# Review of a minibinder against a CdiI immunity protein

The surface covered by this binder was a patchwork of helices and loops, with basic side chains, acidic side chains and small hydrophobic patches among its polar groups. It belonged to the CdiI immunity protein domain-containing protein of Allonocardiopsis opalescens. The 83-residue minibinder met it with three strands, a loop and a helix. All structures and binding outcomes described here were computed rather than measured.

Target sequence: MAGPFWRKNKDASFAVLLSVVESYYHPETPPDGGAKLHRLVHRVGHEHVSSQVHDIPKFLDQLRAAIADPSQIPGDALDDAADFEDGSDEAFLARVWHDIYPGRPLPTADSGNGDSRAGPG

Starting binder sequence: MKNLKEILEKEVEELKKKYGLDVKLEFKEELDDLIALILFVNKQPFPTFIIDSDEYKNPSDKIVKIVKKILDKLMKKFVKRNQ

The two are predicted to dock like this:
Amino acid sequence: MAGPFWRKNKDASFAVLLSVVESYYHPETPPDGGAKLHRLVHRVGHEHVSSQVHDIPKFLDQLRAAIADPSQIPGDALDDAADFEDGSDEAFLARVWHDIYPGRPLPTADSGNGDSRAGPG
Amino acid sequence: MKNLKEILEKEVEELKKKYGLDVKLEFKEELDDLIALILFVNKQPFPTFIIDSDEYKNPSDKIVKIVKKILDKLMKKFVKRNQ
Repeated sequence: MAGPFWRKNKDASFAVLLSVVESYYHPETPPDGGAKLHRLVHRVGHEHVSSQVHDIPKFLDQLRAAIADPSQIPGDALDDAADFEDGSDEAFLARVWHDIYPGRPLPTADSGNGDSRAGPG
Repeated sequence: MKNLKEILEKEVEELKKKYGLDVKLEFKEELDDLIALILFVNKQPFPTFIIDSDEYKNPSDKIVKIVKKILDKLMKKFVKRNQ
């Protein structure tokens, strides 16, 4: 699609993340996009189903990478996709994570490097 | 008995006239209870909007107004980025 690079190139950095948040986190909609995304992720993981619209495993991989290092997301791409008012990319990404995984600690750069036990106290 | 697609048919035609572009709206299951709306402009897909299946089948006036607003916003984004 003309405009933002992720719409023109599915292989662009974080394209799946940007598409999912654009779909679920519209500022004009009622604030239930997080609950819908939670339901989608939960069902994909437990019911062995897949969306024909979004690659949910790839979305989750990109979400973890973005939370670990938000500077990897080009420029204003996240704000352009979701038009959020959280105040920063970091704050918005944290909200998305906690909508999907209530109570689970955010991934960090250290915890994302092969240590799947990140989070427990 | 009008679902959201049937209600929006006139809006799609108005968008085509207003912008002079090929505009199409598709609805796909993300899951059995979640419907993704996909806007196509000149055959290119443009971001989805997600609604519950019940709201698709019997949309409220509020949801119809929200979706119309989103579609016009996306058309404006497309035109601005293509200039």

Each round mutated the working design, meaning the best binder up to that point. Mutations always refer to binder residues.

## Round 1: Lys28Phe/Ile38Trp/Gln44Ile

Each strand received a mutation. Lys28 had grazed target Val53, Ile38 had no lasting contact, and Gln44 had rested on target Met1. With these mutations, the binder was predicted to grip the target better, and it became the working design.

Phe28 still only brushed target Val53, but Trp38 packed against it, and Ile44 lay against target Ala2, Arg7 and Lys8. Added nonpolar contact probably helped, though no single mutation could be credited.

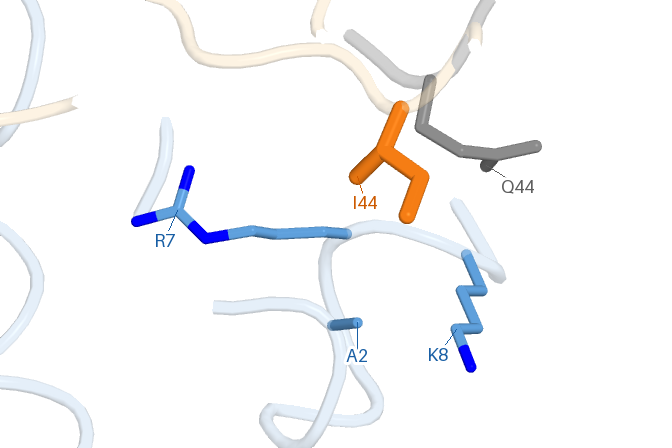
Gln44Ile beside target Ala2, Arg7 and Lys8, with the old binder laid onto the new pose, the old side chain gray, the new one orange and target residues blue. Each close-up shows one of several predicted models, with close polar atoms joined by dashes; the description keeps to bonds found in a majority of the models.

## Round 2: Glu30Tyr/Leu34Asp/Lys73Asn

Glu30, on the first strand, had hydrogen-bonded to target Tyr24, Ser51 and His54. Leu34 had touched target Lys36, and Lys73 had formed salt bridges with target Glu28 and Asp83. This variant's modelled binding was far weaker than the working design's.

No reliable pose emerged. Lost polar pairings were a plausible cause, but the mutations could not be separated.

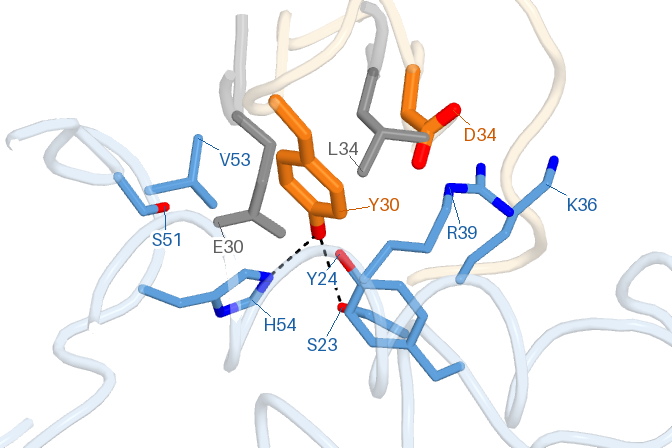
Glu30Tyr and Leu34Asp with target Tyr24, Lys36, Ser51 and His54.

## Round 3: Glu30Met

Besides its hydrogen bonds, Glu30 had packed against target Leu40, Val53 and His54. When Glu30Met was introduced alone, predicted binding was greatly weakened.

The binder could not be placed with confidence. Methionine has similar reach but no carboxylate, which suggested that the polar tip mattered.

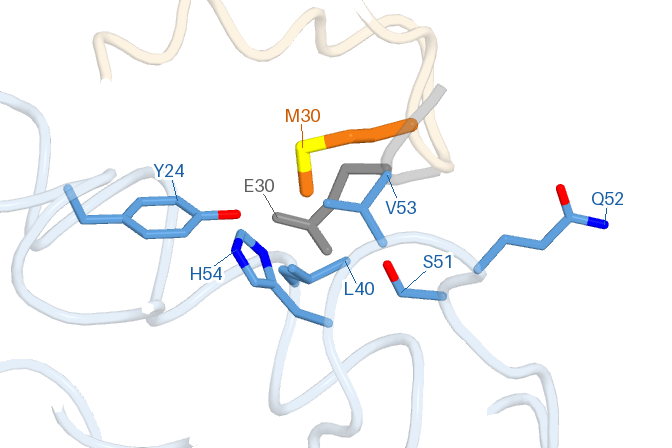
Glu30Met with target Tyr24, Leu40, Ser51 and His54.

## Round 4: Ile50Val

Ile50, on the third strand, had lain against target Ser23 and Tyr24, its backbone bonding to target Ser23 and Lys36. After Ile50Val, the binder was expected to hold on about as tightly as the working design, which kept isoleucine.

Valine preserved these contacts, so the missing methyl group seemed dispensable.

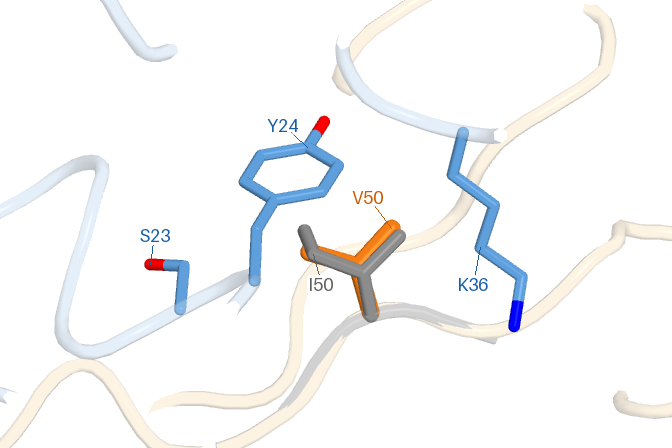
Ile50Val with target Ser23, Tyr24 and Lys36.

## Round 5: Ile44Trp/Thr48Asn/Lys69Tyr

Ile44 had touched target Ala2, Arg7 and Lys8, the Thr48 backbone had bonded to target His26, and helical Lys69 had leaned on target Glu28. The combination was tried, and computed binding dropped sharply.

Trp44 retained only target Ala2, Asn48 bonded to target Ser23, and Tyr69 found no steady partner. Binder Lys73 also lost its salt bridge to target Glu28. Any of these changes might have contributed.

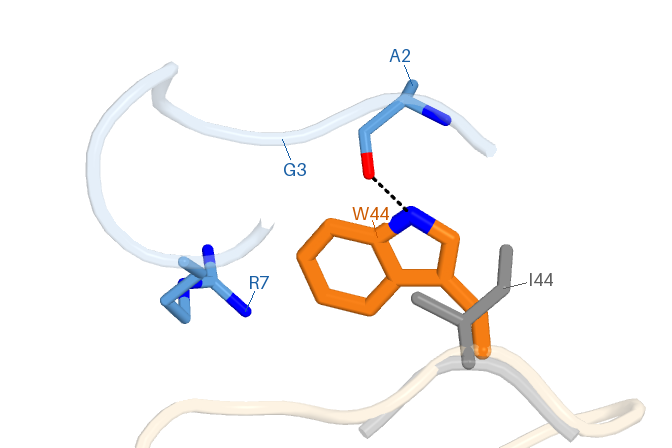
Ile44Trp with target Ala2, Gly3 and Arg7, the old binder laid onto the new pose.

## Round 6: Ile66Arg

Ile66, on the third helix, had covered target Thr29 and Pro30. With Ile66Arg, the predicted grip was about the same, and the mutation was not retained.

Arginine stayed against target Pro30 and bonded to the backbone of target Glu28, while binder Ile50 lost its bond to target Lys36. Gains and losses may have cancelled.

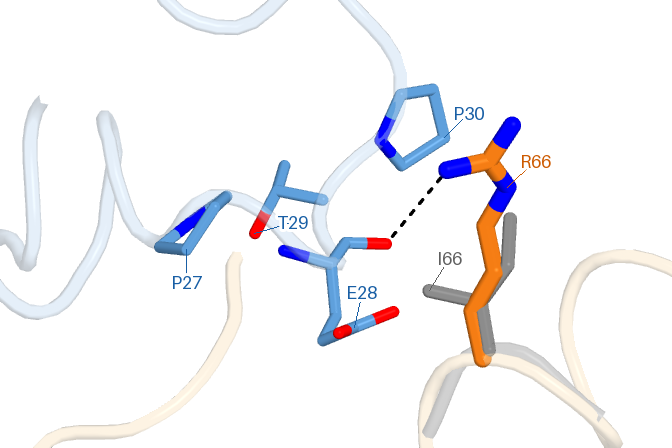
Ile66Arg with target Pro27, Glu28, Thr29 and Pro30.

## Round 7: Ile70Tyr

One helical turn along, Ile70 had touched target His26. The tyrosine variant's computed binding was on par with that of the working design, which stayed unchanged.

Tyr70 reached target Glu28 as well as His26, but the extra contact apparently added little.

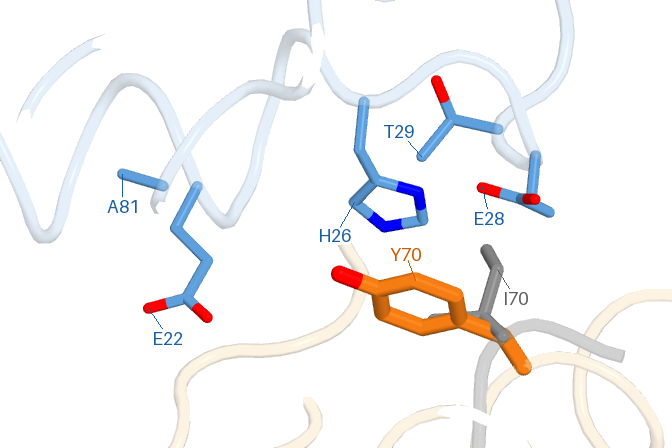
Ile70Tyr with target His26, Glu28 and Thr29.

## Round 8: Glu30Ile

Glu30 had both hydrogen bonds and packing around target Tyr24, Ser51 and His54. When isoleucine replaced it, modelled binding was severely weakened.

Ile30 still packed against target Leu40, Val53 and His54 but made no hydrogen bonds. Nonpolar contact alone appeared insufficient here.

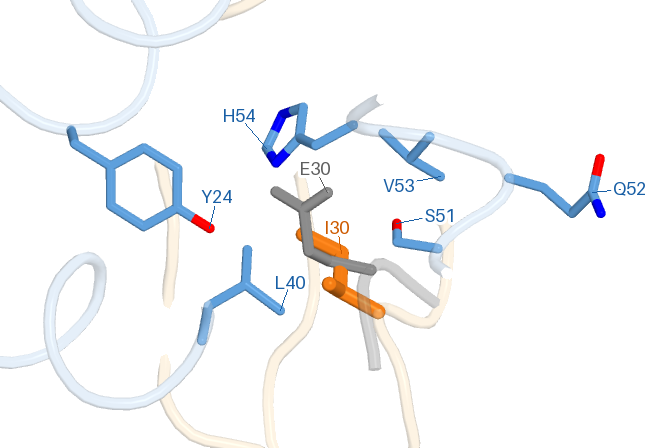
Glu30Ile with target Tyr24, Leu40, Val53 and His54.

## Round 9: Glu30Asp

This mutation kept the charge but shortened the side chain that had reached target Tyr24, Ser51 and His54. After Glu30Asp, the binder was predicted to hold on more loosely than the working design.

Asp30 bonded to target Ser51 and the Gln52 backbone, but no longer to Tyr24 or His54. The carboxylate probably needed glutamate's extra methylene to span the site.

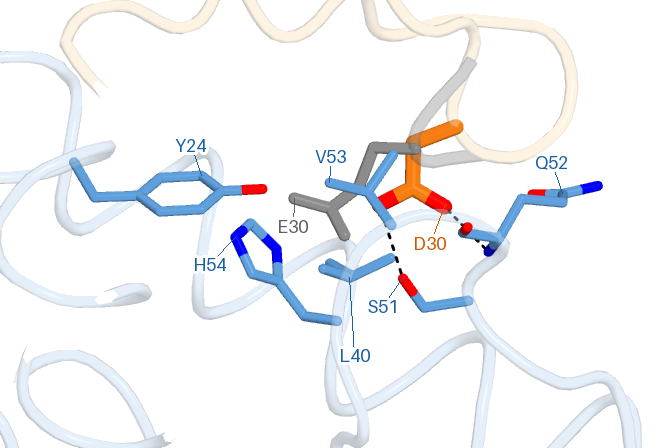
Glu30Asp with target Tyr24, Ser51, Gln52 and His54.

## Round 10: Leu31Ile/Lys73Arg/Asn82Leu

Leu31, on the first strand, had nestled against target Leu40, Arg43 and Val49. On the third helix, Lys73 had paired with target Glu28 and Asp83, and Asn82 had bonded to the target Ala2 backbone. The trio was tried, and computed binding held steady, so none was carried forward.

Ile31 and Arg73 kept their predecessors' partners, as conservative substitutions often do. Leu82 merely skimmed target Met1.

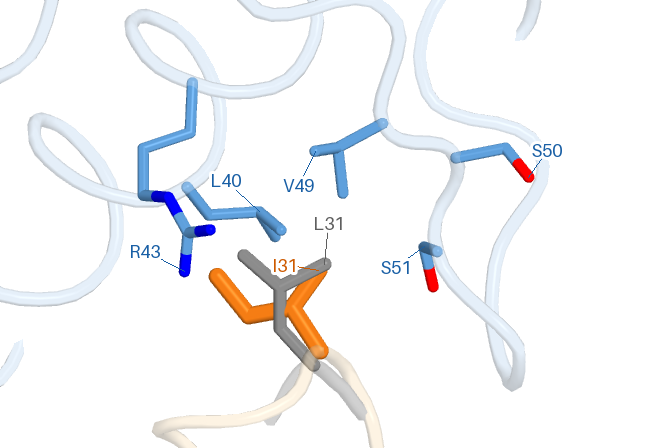
Leu31Ile with target Leu40, Arg43 and Val49.

## Round 11: Phe49Met

Phe49, on the third strand, had rested on target Thr29. With Phe49Met, the binder was predicted to grip better, and this variant became the working design.

Met49 touched both Thr29 and Pro30 of the target. Nearby, the binder's Pro45 backbone gained a bond to target Arg7, while binder Pro47 and Ile50 gained packing against target Ser23 and Lys36, respectively. A flexible side chain may have let the strand settle more closely than the rigid ring allowed.

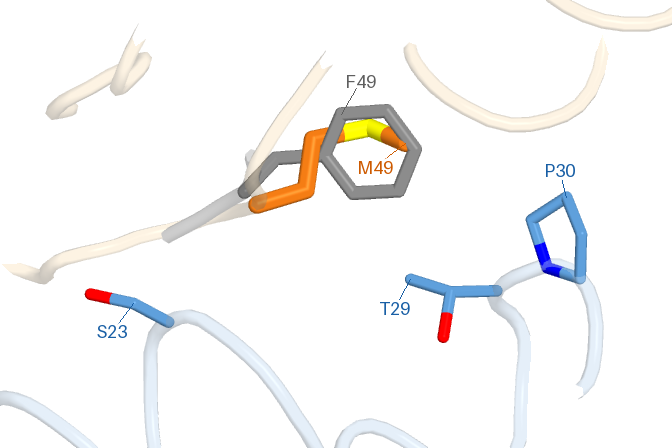
Phe49Met with target Ser23, Thr29 and Pro30.

## Round 12: Glu30Leu

In the new working design, Glu30 still bonded to target Tyr24, Ser51 and His54. The leucine variant's predicted binding was far weaker.

It yielded no trustworthy pose. Leucine's side chain cannot accept hydrogen bonds, the likely shortcoming of methionine and isoleucine here too.

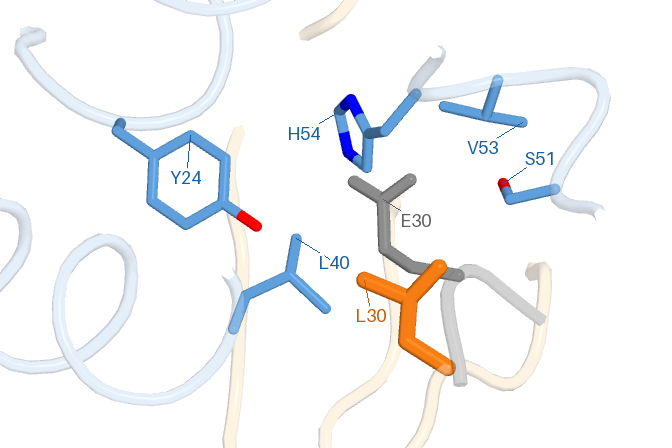
Glu30Leu with target Tyr24, Ser51 and His54.

## Round 13: Leu31Lys

Leu31 had occupied the patch formed by target Leu40, Arg43 and Val49. When Leu31Lys was introduced, modelled binding was weakened.

Lys31 kept only target Val49, and neighbouring binder Glu30 lost its bonds to target Tyr24 and His54. A positive charge probably suited neither the nonpolar patch nor target Arg43.

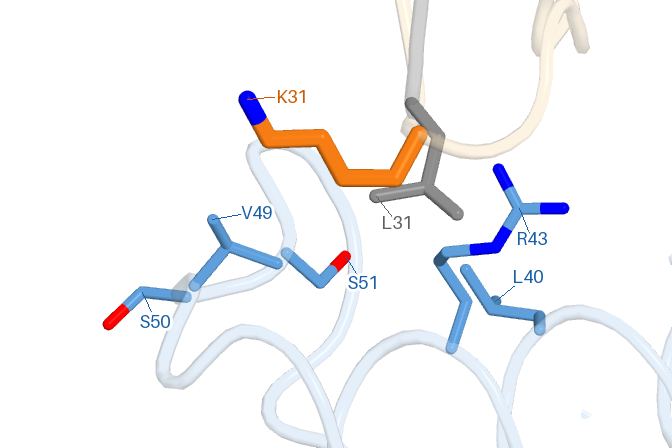
Leu31Lys with target Leu40, Arg43 and Val49.

## Round 14: Phe28Lys/Glu30Leu/Phe46Tyr

Phe28 had packed against target Val53 and Phe46 against target Arg7, while Glu30 had made its usual hydrogen bonds. After these mutations, the binder was expected to hold on far more loosely.

Lys28 and Tyr46 kept those partners, but Leu30 offered only packing against target Val53 and His54. Given its effect alone, Glu30Leu could account for the loss.

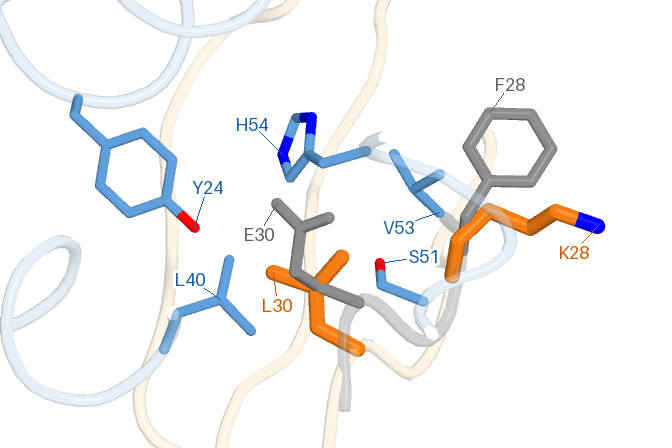
Glu30Leu and Phe28Lys with target Tyr24, Val53 and His54.

## Round 15: Glu30Leu/Lys43Gly/Ile50Val

Glu30 had bonded to target Tyr24, Ser51 and His54, loop residue Lys43 had no stable contact, and Ile50 had touched target Ser23, Tyr24 and Lys36. The set was tried, and computed binding fell steeply.

Leu30 made no hydrogen bonds, and Val50's packing shrank to target Tyr24. Gly43 remained uninvolved. Losing the glutamate was again the likeliest cause.

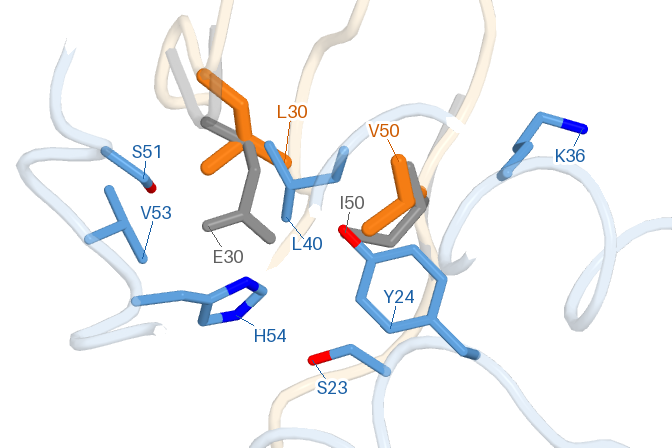
Glu30Leu and Ile50Val with target Ser23, Tyr24, Lys36 and His54.

## Round 16: Phe46Arg

Phe46, on the third strand, had lain against target Arg7. With Phe46Arg, the binder's predicted grip was worse.

Arg46 still touched target Arg7, but this brought like charges together, and binder Pro45 lost its backbone bond to the same residue. Repulsion was a reasonable explanation.

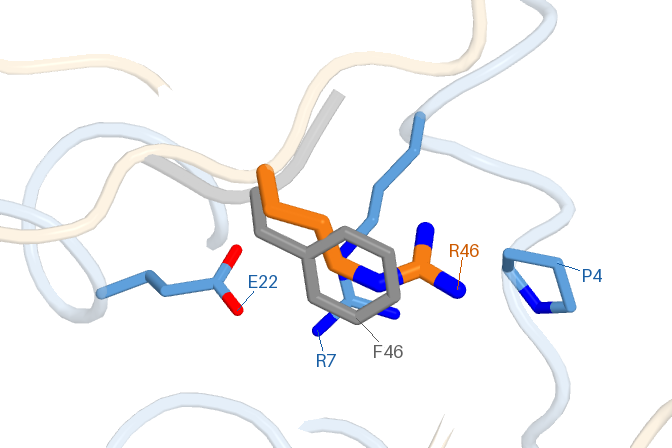
Phe46Arg with target Pro4, Arg7 and Glu22.

## Round 17: Glu29Met/Leu31Ala/Asp32Ala

Glu29 had grazed target Gln52 and Val53, Leu31 had packed against target Leu40, Arg43 and Val49, and the binder's loop residue Asp32 had paired with target Arg43. This variant's modelled binding was much weaker than the working design's.

Met29 and Ala31 made only glancing contacts. Ala32 touched target Arg39, Leu40 and Arg43 without a salt bridge, and binder Asp33 lost its bridges to both arginines. Reduced packing and lost charge pairing may both have mattered.

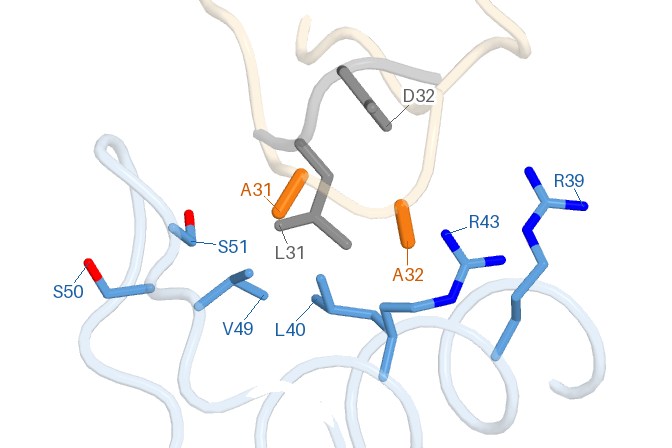
Leu31Ala and Asp32Ala with target Arg39, Leu40, Arg43 and Val49.

## Round 18: Glu29Tyr/Pro47Asn/Lys73Arg

Glu29 had been peripheral, Pro47 had sat against target Ser19, Glu22 and Ser23, and Lys73 had bridged target Glu28 and Asp83. When these mutations were introduced, predicted binding was weakened.

Tyr29 stayed peripheral, Asn47 hydrogen-bonded to proline's former partners, and Arg73 lacked the bridge to target Asp83. The new bonds may not have repaid the loss of proline's rigidity or that bridge, but the contacts did not settle the cause.

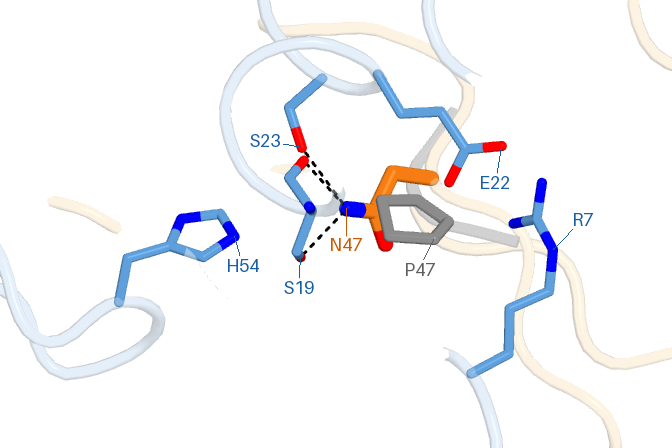
Pro47Asn with target Ser19, Glu22 and Ser23.

## Round 19: Glu30Leu/Phe46Tyr/Ile50Val

Glu30 had bonded to target Tyr24, Ser51 and His54, Phe46 had touched target Arg7, and Ile50 had covered target Ser23, Tyr24 and Lys36. The combination was tried, and computed binding dropped heavily.

Tyr46 stayed on target Arg7, Val50 packed only against target Tyr24, and Leu30 packed without hydrogen bonding. The missing carboxylate probably dominated, leaving the effect of Phe46Tyr unknown.

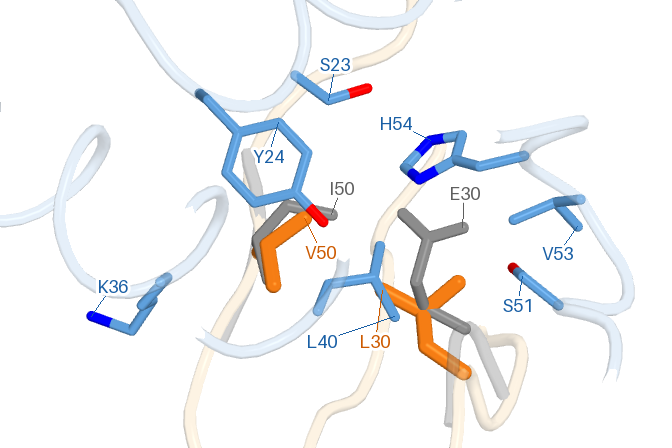
Glu30Leu and Ile50Val with target Tyr24, Leu40, Val53 and His54.

## Final design: Lys28Phe/Ile38Trp/Gln44Ile/Phe49Met

The best design came from round 11 and also carried the mutations of round 1. It was predicted to bind far better than the starting binder, with a confidently modelled interface.

Final binder sequence: MKNLKEILEKEVEELKKKYGLDVKLEFFEELDDLIALWLFVNKIPFPTMIIDSDEYKNPSDKIVKIVKKILDKLMKKFVKRNQ

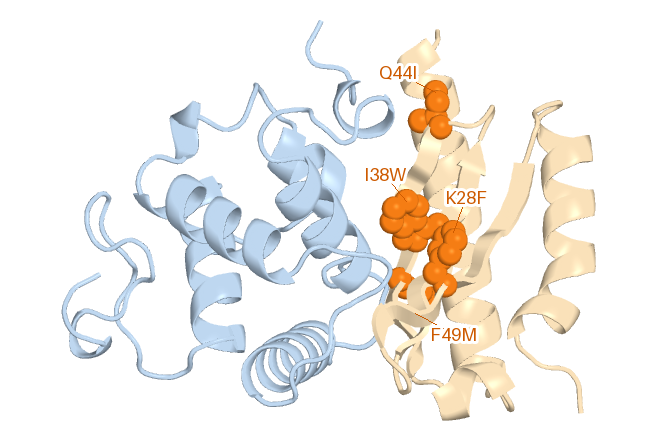
The final complex, with the target pale blue, the binder pale orange and side chains that differ from the start as orange spheres.

## What the predictions favored

Above all, the predictions favored glutamate at binder position 30, reaching target Tyr24, Ser51 and His54. Beside it, they favored a branched hydrophobic residue at 31 against target Leu40 and Val49. Aspartates at 32 and 33 complemented target Arg39 and Arg43, although neither was mutated alone.

Along the third strand, methionine was preferred to phenylalanine at 49, and phenylalanine to arginine at 46. Position 50 accepted isoleucine or valine, its backbone bonding to target Ser23. Binder Phe28 and Trp38 near target Val53, with Ile44 near target Arg7 and Lys8, were favored as a group. The best design also kept Pro47 and a positive residue at 73 facing target Glu28 and Asp83, while positions 66 and 70 tolerated the larger residues tried.

The predictions argued against shortening binder Glu30 or removing its carboxylate, placing positive charge at 31 or 46 beside the target's arginines, and stripping the side chains from 31 and 32 together.